Redesigning a minibinder for a CobQ/CobB/MinD/ParA domain protein

The starting design is a 64-residue minibinder that sets two helices against its target, a CobQ/CobB/MinD/ParA nucleotide binding domain-containing protein from Gammaproteobacteria.

Starting design: DERLERYLRQYADVWDRFADAKYRAARNDDDDGDDDAREARRLLRELMRLGRLIDAEERRLARQ

Target: MRRIAFWSPKGGVGKTTLALNFAAAAYYAGNKVILCDLDPQRSAFDVFAGRRLPFTVLADKPQVMPNVDYLICDYAPSLDRLPEEETIILPMRASMLDLRAVNRAIRLIRNKRIIKCVNAVDTRRHDERMIAMKLYNEGAHLIKDRSIYVRSIFDGETVFQQNKYGSSDAQNEIRRLLDRVEHPRTLTAKAS

Co-folded model of the target and the binder:
Amino acid sequence: MRRIAFWSPKGGVGKTTLALNFAAAAYYAGNKVILCDLDPQRSAFDVFAGRRLPFTVLADKPQVMPNVDYLICDYAPSLDRLPEEETIILPMRASMLDLRAVNRAIRLIRNKRIIKCVNAVDTRRHDERMIAMKLYNEGAHLIKDRSIYVRSIFDGETVFQQNKYGSSDAQNEIRRLLDRVEHPRTLTAKAS
Amino acid sequence: DERLERYLRQYADVWDRFADAKYRAARNDDDDGDDDAREARRLLRELMRLGRLIDAEERRLARQ
Repeated sequence: MRRIAFWSPKGGVGKTTLALNFAAAAYYAGNKVILCDLDPQRSAFDVFAGRRLPFTVLADKPQVMPNVDYLICDYAPSLDRLPEEETIILPMRASMLDLRAVNRAIRLIRNKRIIKCVNAVDTRRHDERMIAMKLYNEGAHLIKDRSIYVRSIFDGETVFQQNKYGSSDAQNEIRRLLDRVEHPRTLTAKAS
Repeated sequence: DERLERYLRQYADVWDRFADAKYRAARNDDDDGDDDAREARRLLRELMRLGRLIDAEERRLARQ
């Protein structure tokens, strides 16, 4: 069983959308999956209530370890409840403010395997392109700003349940994040 | 500006192809992996070229 935390020091980074899509990627790869919604706003649990998700969402951590392949915990953006899991996906935006906040927050979890995930990268913006590529070279995973992420959540689904233009690109970048978790190695070197 | 918009669309498309080629290269340890690594390097050079074209066009428009 793999225990994965989604956690960040601040809100507004698209963490819950990423957690839902990561859980779907794991499910459609043939795994048994539970997502724990540990955010007081219950955003992931509310999506699950629409009954379109193929995996179970719980409002809390289970008291007894379930018989699943993936137990994924979507933490509230807080310094008060730190993730307990050994593997942490840390979503952030491609901004200097986010970079500074993340660099400070990593000290609280420095004994963990941390995968920085630069989310909603707007390739039309110079500063986001530069910051995203810098973080990519340092080992971060990149997720582009794509309308299908927003539209799928509005439908109560994930990108893996969509069959629209651009869905395969979104699916592929989430699958690469799943592969990154399953095969702990660095993808930081640029091709020369 | 139509030229700037064209470069931005090309950059976004090449970004996706670069990420995919980089991923395939990392997963393969045979001759196919070597081809993907070469393609990833080509696509990275194309991203750098398009980035320079975007920056230059943005500077040109800012002077108008």

Helix 1 makes most of the contacts. Its Trp15 nestles among the target's Val121, Thr123, Ala132, Met133, Leu142 and Lys144, flanked by binder Tyr11 and Phe18. Salt bridges link binder Asp16 to target Lys144 and Arg146, binder Asp20 to target Arg176, and binder Arg27 to target Asp179. From helix 2, Ile54 and Asp55 reach target Arg129.

All structures and binding effects here are computed estimates that only experiments could confirm. Each step mutates the baseline, the best design so far.

Step 1. Problem: Binder Ala12 hydrogen-bonds through its backbone to target Lys144, while binder Ala40 has no lasting target contact. In the model, do Ala12 to Gln and Ala40 to Ile tighten or loosen the complex? Solution: They loosen it greatly, and the baseline stays. Gln12 hydrogen-bonds to target Thr123 and helix 2 gains contacts, but binder Trp15 loses target Val121. The longer side chain may disturb the tryptophan's seating.

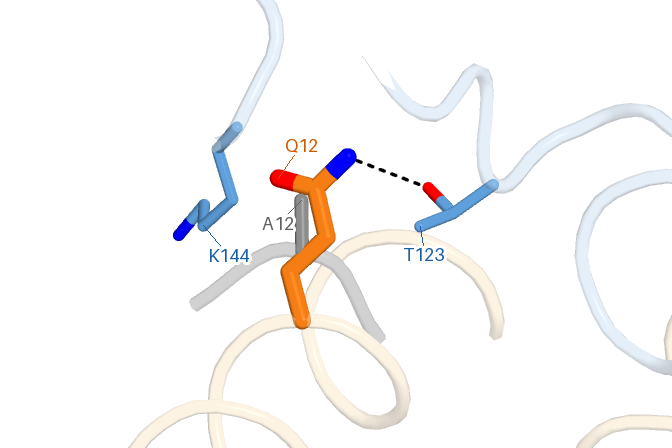
Ala12 to Gln near target Thr123 and Lys144, with the old side chain gray, the new one orange and target residues blue. The close-ups each come from a single predicted structure, whose polar contacts are dashed; the discussion ignores those that don't recur across predictions.

Step 2. Problem: Binder Tyr11 rests against target Thr123 and Arg129, and binder Ala26 grazes target Leu187. Do Tyr11 to Val and Ala26 to Asp help or harm predicted binding? Solution: They harm it badly. Val11 hardly reaches the tyrosine's partners, Asp26 only brushes target Arg185, and binder Asp55 loses its salt bridge to target Arg129. Valine is probably too short here, though Asp26 may share the blame.

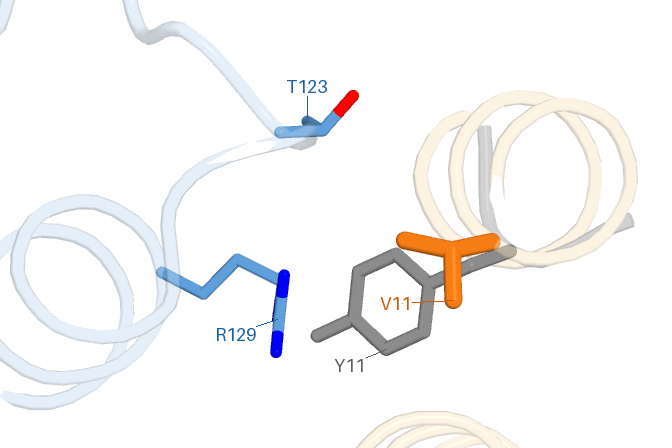
Tyr11 to Val beside target Thr123 and Arg129.

Step 3. Problem: Binder Trp15 fills its largely nonpolar patch, Tyr23 lies against target Arg176 and Asp179, and binder Leu44 skims target Met133. Is a variant with Trp15 to Tyr, Tyr23 to Leu and Leu44 to Phe expected to bind worse? Solution: Yes, far worse. It cannot be placed reliably on the target, so its contacts are unknown. Losing the broad tryptophan ring is a plausible cause, but this step cannot single it out.

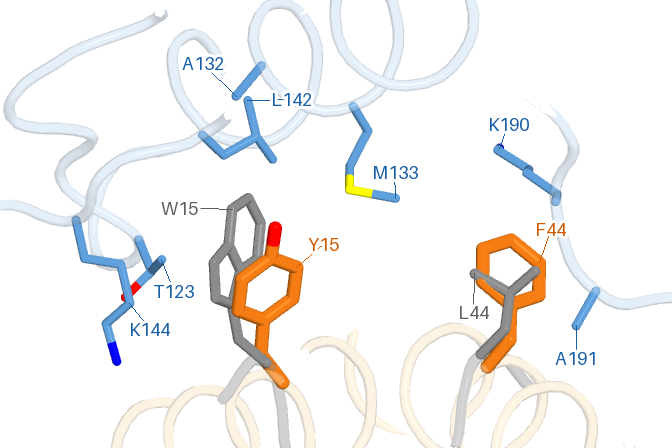
Trp15 to Tyr and Leu44 to Phe, overlaid on the baseline near target Thr123, Met133 and Leu142.

Step 4. Problem: Binder Leu8 leans on target Arg124, and binder Tyr23 on target Arg176 and Asp179. Where does a variant with Leu8 to Glu and Tyr23 to His land relative to the baseline? Solution: Above it in predicted binding, so both mutations are carried forward. Both residues keep their partners, and His23 adds a hydrogen bond to Asp179. Binder Asp55 settles against target His126, while binder Glu5 loses its salt bridge to Arg124. The new hydrogen bond, an acid placed beside arginine, or both may explain the gain.

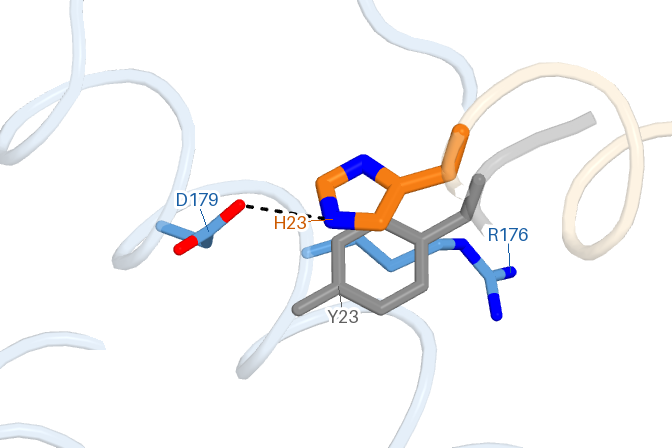
Tyr23 to His beside target Arg176 and Asp179.

Step 5. Problem: Binder Trp15 still sits against target Met133, Leu142 and their neighbors, and binder His23 touches target Arg176 and bonds to Asp179. Is there any binding benefit from Trp15 to Phe with His23 to Tyr? Solution: None; the pair is a large predicted liability. No dependable arrangement of the complex emerges. The starting design accommodates Tyr23, so suspicion falls mainly on phenylalanine, which covers less surface than tryptophan.

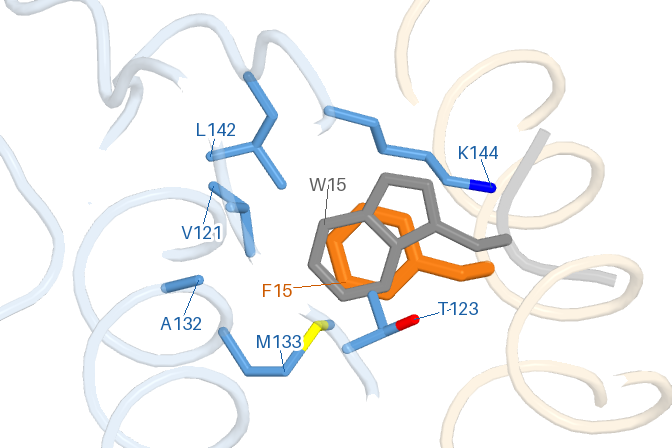
Trp15 to Phe among target Val121, Thr123, Ala132, Met133, Leu142 and Lys144.

Step 6. Problem: Binder Tyr11 contacts target Thr123 and Arg129, and binder Arg27 lies against target Asp179 in a salt bridge. Do Tyr11 to Phe and Arg27 to Lys tighten or loosen the modelled complex? Solution: Neither; it is about unchanged, and the baseline stays. Phe11 keeps both partners, Lys27 keeps the salt bridge, and binder Asp16 gains contact with target Asp169. The tyrosine's hydroxyl appears dispensable.

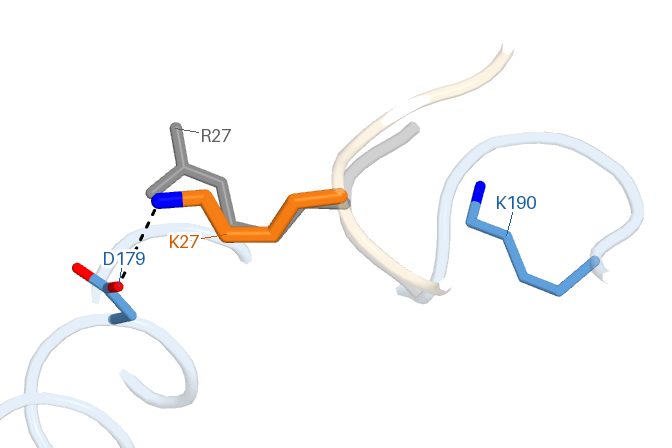
Arg27 to Lys with target Asp179 and Lys190.

Step 7. Problem: In the baseline, binder Lys22 lies along target Tyr136, and binder Glu58 just reaches target Arg124. Do Lys22 to Tyr and Glu58 to Arg help or harm binding? Solution: They harm predicted binding severely, leaving the binder's position uncertain. A rigid ring may crowd Tyr136, or Arg58 may repel Arg124, but there are no reliable contacts to decide between these ideas.

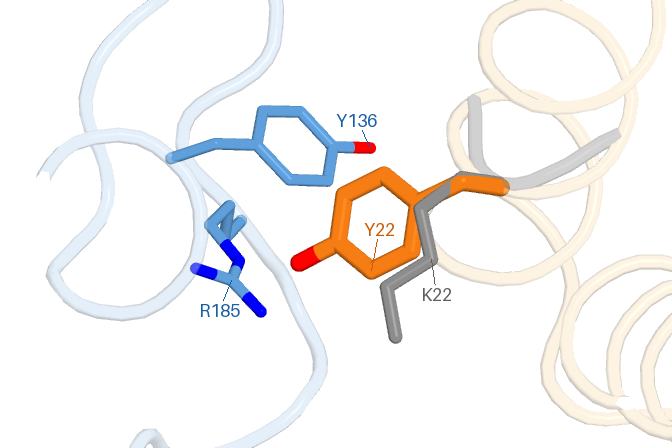
Lys22 to Tyr, overlaid on the baseline near target Tyr136 and Arg185.

Step 8. Problem: Binder Lys22 rests on target Tyr136, while binder Ile54 now only grazes target Arg124 and Arg129. Is a variant with Lys22 to Ala and Ile54 to Met going to bind worse? Solution: No, it is predicted to bind better and becomes the baseline. Ala22 gives up most of the contact with Tyr136, but Met54 lies against both arginines. Flexible, unbranched methionine probably reaches their hydrocarbon stems more easily, although neither mutation is tested alone.

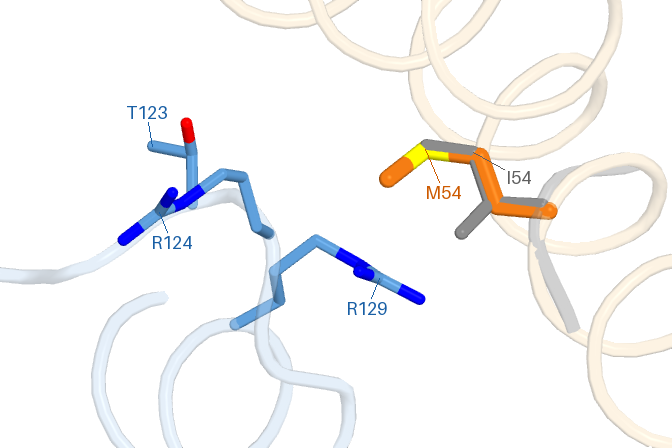
Ile54 to Met near target Thr123, Arg124 and Arg129.

Step 9. Problem: Binder Glu8 contacts target Arg124, which binder Glu58 brushes, and binder Asp55 hydrogen-bonds to target His126 and pairs with Arg129. Where does a variant with Glu8 to Lys, Asp55 to Ile and Glu58 to Gln land relative to the baseline? Solution: Far below it in the prediction, with no trustworthy placement. Removing three acids and adding a base likely suits this arginine-rich surface poorly, and isoleucine cannot make aspartate's polar bonds.

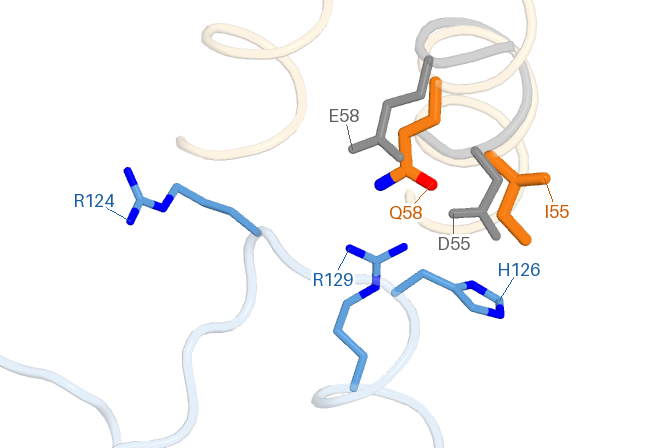
Asp55 to Ile and Glu58 to Gln, overlaid on the baseline near target Arg124, His126 and Arg129.

Step 10. Problem: Binder Arg27 bridges to target Asp179 and touches His183, while binder Glu58 skims target Arg124. Is there any binding benefit from Arg27 to Thr and Glu58 to Thr? Solution: No predicted benefit and no real harm, so neither is kept. Thr27 scarcely meets Asp179, and Thr58 makes no stable contact. The lost salt bridge seems to matter little, perhaps because it sits at the edge of the interface, where water competes.

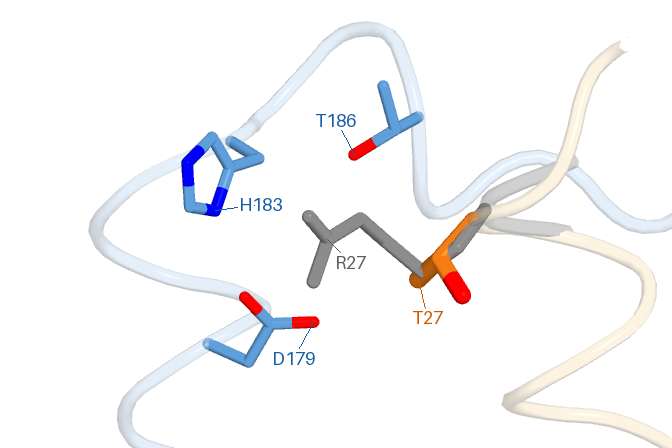
Arg27 to Thr near target Asp179, His183 and Thr186.

Step 11. Problem: Binder Asp16 pairs with target Lys144 and Arg146, binder Asp20 pairs with target Arg176, and binder Glu58 grazes target Arg124. In the model, do Asp16 to Pro, Asp20 to Asn and Glu58 to Val tighten or loosen the complex? Solution: They loosen it sharply, and no clear binding mode remains. Neutral replacements cannot form those salt bridges, and proline may also distort helix 1 right beside Trp15.

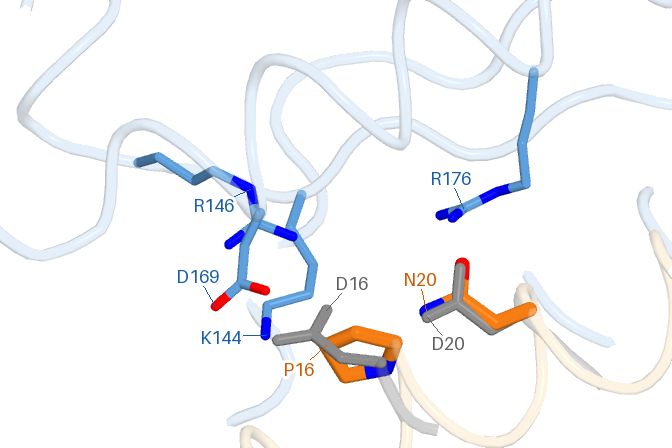
Asp16 to Pro and Asp20 to Asn, overlaid on the baseline near target Lys144, Arg146 and Arg176.

Step 12. Problem: Binder Tyr11 covers target Thr123 and Arg129, binder Phe18 covers target Met133 and Tyr136, and binder Gly51 lies just within reach of Arg129. Do Tyr11 to Leu, Phe18 to Gly and Gly51 to Trp help or harm binding? Solution: They do great harm in the prediction, and the binder finds no convincing seat. Two lost aromatic rings, a helix-weakening glycine and added bulk near Arg129 could each contribute.

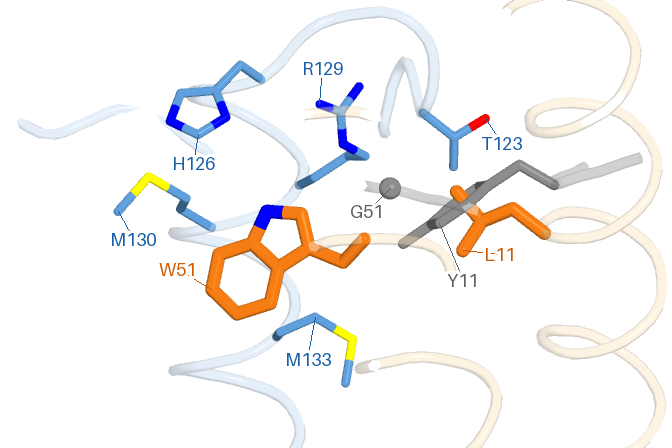
Gly51 to Trp and Tyr11 to Leu near target Thr123, His126, Arg129 and Met133.

Step 13. Problem: Binder Ala19 brushes target Arg176, binder Ala22 brushes target Tyr136, and binder Asp34 has no regular target partner. Is a variant with Ala19 to Leu, Ala22 to Lys and Asp34 to Glu going to bind worse? Solution: No, it is computed to bind better, and all three mutations enter the baseline. Leu19 fits against target Tyr136 and Leu142, and Lys22 regains Tyr136. Binder Trp15 gains contact with target Arg129 and Ala132, and binder Asp16 with target Asp169. Leucine plausibly extends the nonpolar contact around Trp15, though the restored lysine may help too.

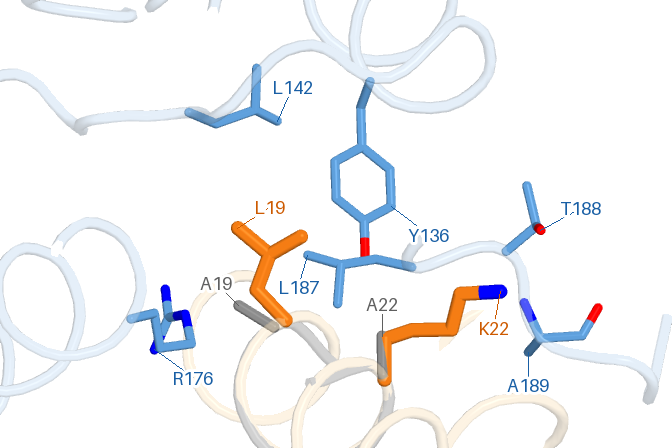
Ala19 to Leu and Ala22 to Lys near target Tyr136, Leu142 and Arg176.

Step 14. Problem: Binder Asp16 bridges to target Lys144 and Arg146, close to the acidic Asp169 and Glu173, while binder Asp20 bridges to target Arg176. Where does a variant with Asp16 to Tyr and Asp20 to Glu land relative to the baseline? Solution: Far below it in predicted binding, with its orientation unresolved. Glu20 retains its charge, so bulky, neutral Tyr16 is the likelier cause, though glutamate's extra length could also matter.

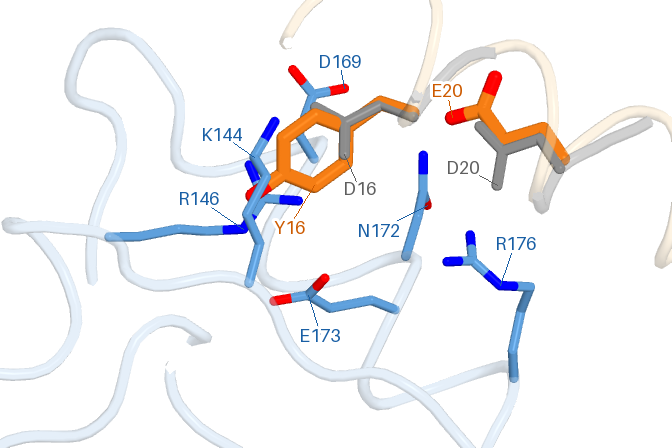
Asp16 to Tyr and Asp20 to Glu, overlaid on the baseline near target Lys144, Arg146, Asp169 and Arg176.

Step 15. Problem: Binder Asp16 sits among those same bases and acids, Leu19 contacts target Tyr136 and Leu142, and binder Leu47 skims target Met133. Is there any binding benefit from Asp16 to Lys, Leu19 to Met and Leu47 to Tyr? Solution: None; together they are a heavy predicted liability and yield no reliable complex. Lysine might suit target Asp169 and Glu173, but repulsion from Lys144 and Arg146 probably outweighs that. The other two mutations cannot be cleared.

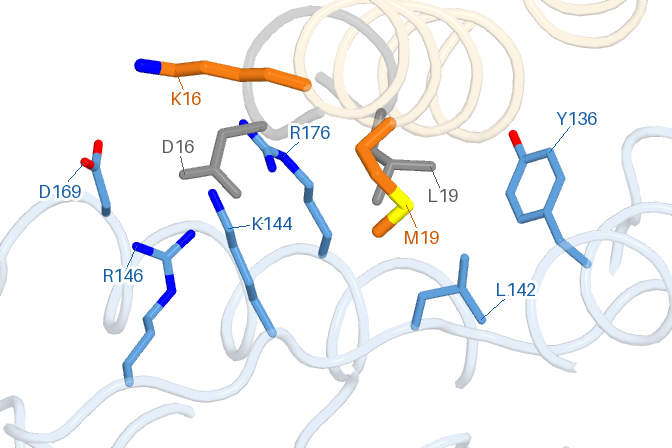
Asp16 to Lys and Leu19 to Met near target Tyr136, Leu142, Lys144 and Arg146.

Step 16. Problem: Binder Glu8 leans on target Arg124, and binder Leu19 on target Tyr136 and Leu142. Do Glu8 to Asp and Leu19 to Gln tighten or loosen the modelled complex? Solution: They loosen it greatly, and the baseline stays. Asp8 still meets Arg124, but Gln19 keeps only Tyr136. Binder Trp15 loses target Arg129 and Ala132, and binder Asp16 no longer presses against target Asp169. A polar amide likely suits Leu142 poorly, though the shorter acid may also cost something.

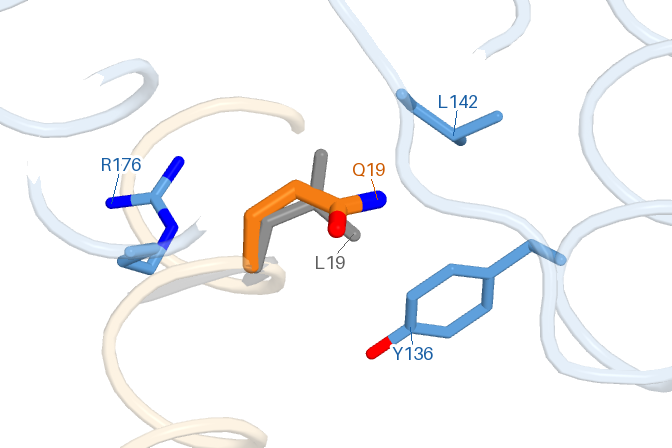
Leu19 to Gln near target Tyr136, Leu142 and Arg176.

The best design is the baseline from step 13, which has a confidently modelled interface and is predicted to bind far better than the start. It carries Leu8 to Glu, Ala19 to Leu, Tyr23 to His, Asp34 to Glu and Ile54 to Met, with position 22 back at its original lysine.

Final design: DERLERYERQYADVWDRFLDAKHRAARNDDDDGEDDAREARRLLRELMRLGRLMDAEERRLARQ

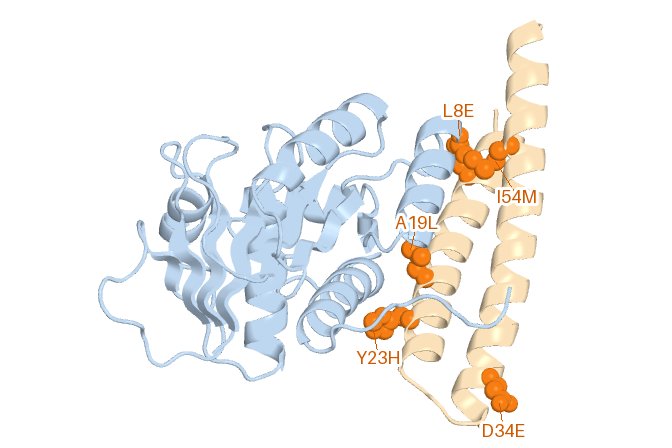
The final complex, with the target pale blue, the binder pale orange and side chains that differ from the start as orange spheres.

Because every step combines mutations, what this target wants at any one position is an inference. The predictions favor a nonpolar center on binder helix 1: tryptophan at 15, aromatic rings at 11 and 18, and leucine at 19 against target Tyr136 and Leu142. Around it, they favor acids facing the target's bases, with binder Glu8 at Arg124, Asp16 at Lys144 and Arg146, Asp20 at Arg176, and Asp55 at Arg129. They also favor histidine at binder position 23, bonding to target Asp179, and methionine at 54, lying along target Arg124 and Arg129.

Binder positions 27 and 58 tolerate threonine, and 22 accepts alanine or lysine. The predictions argue against smaller rings at 15, aliphatic side chains at 11, glutamine at 12 or 19, proline or glycine within the contact helix, and removing or reversing the negative charge at 16, 20 or 55.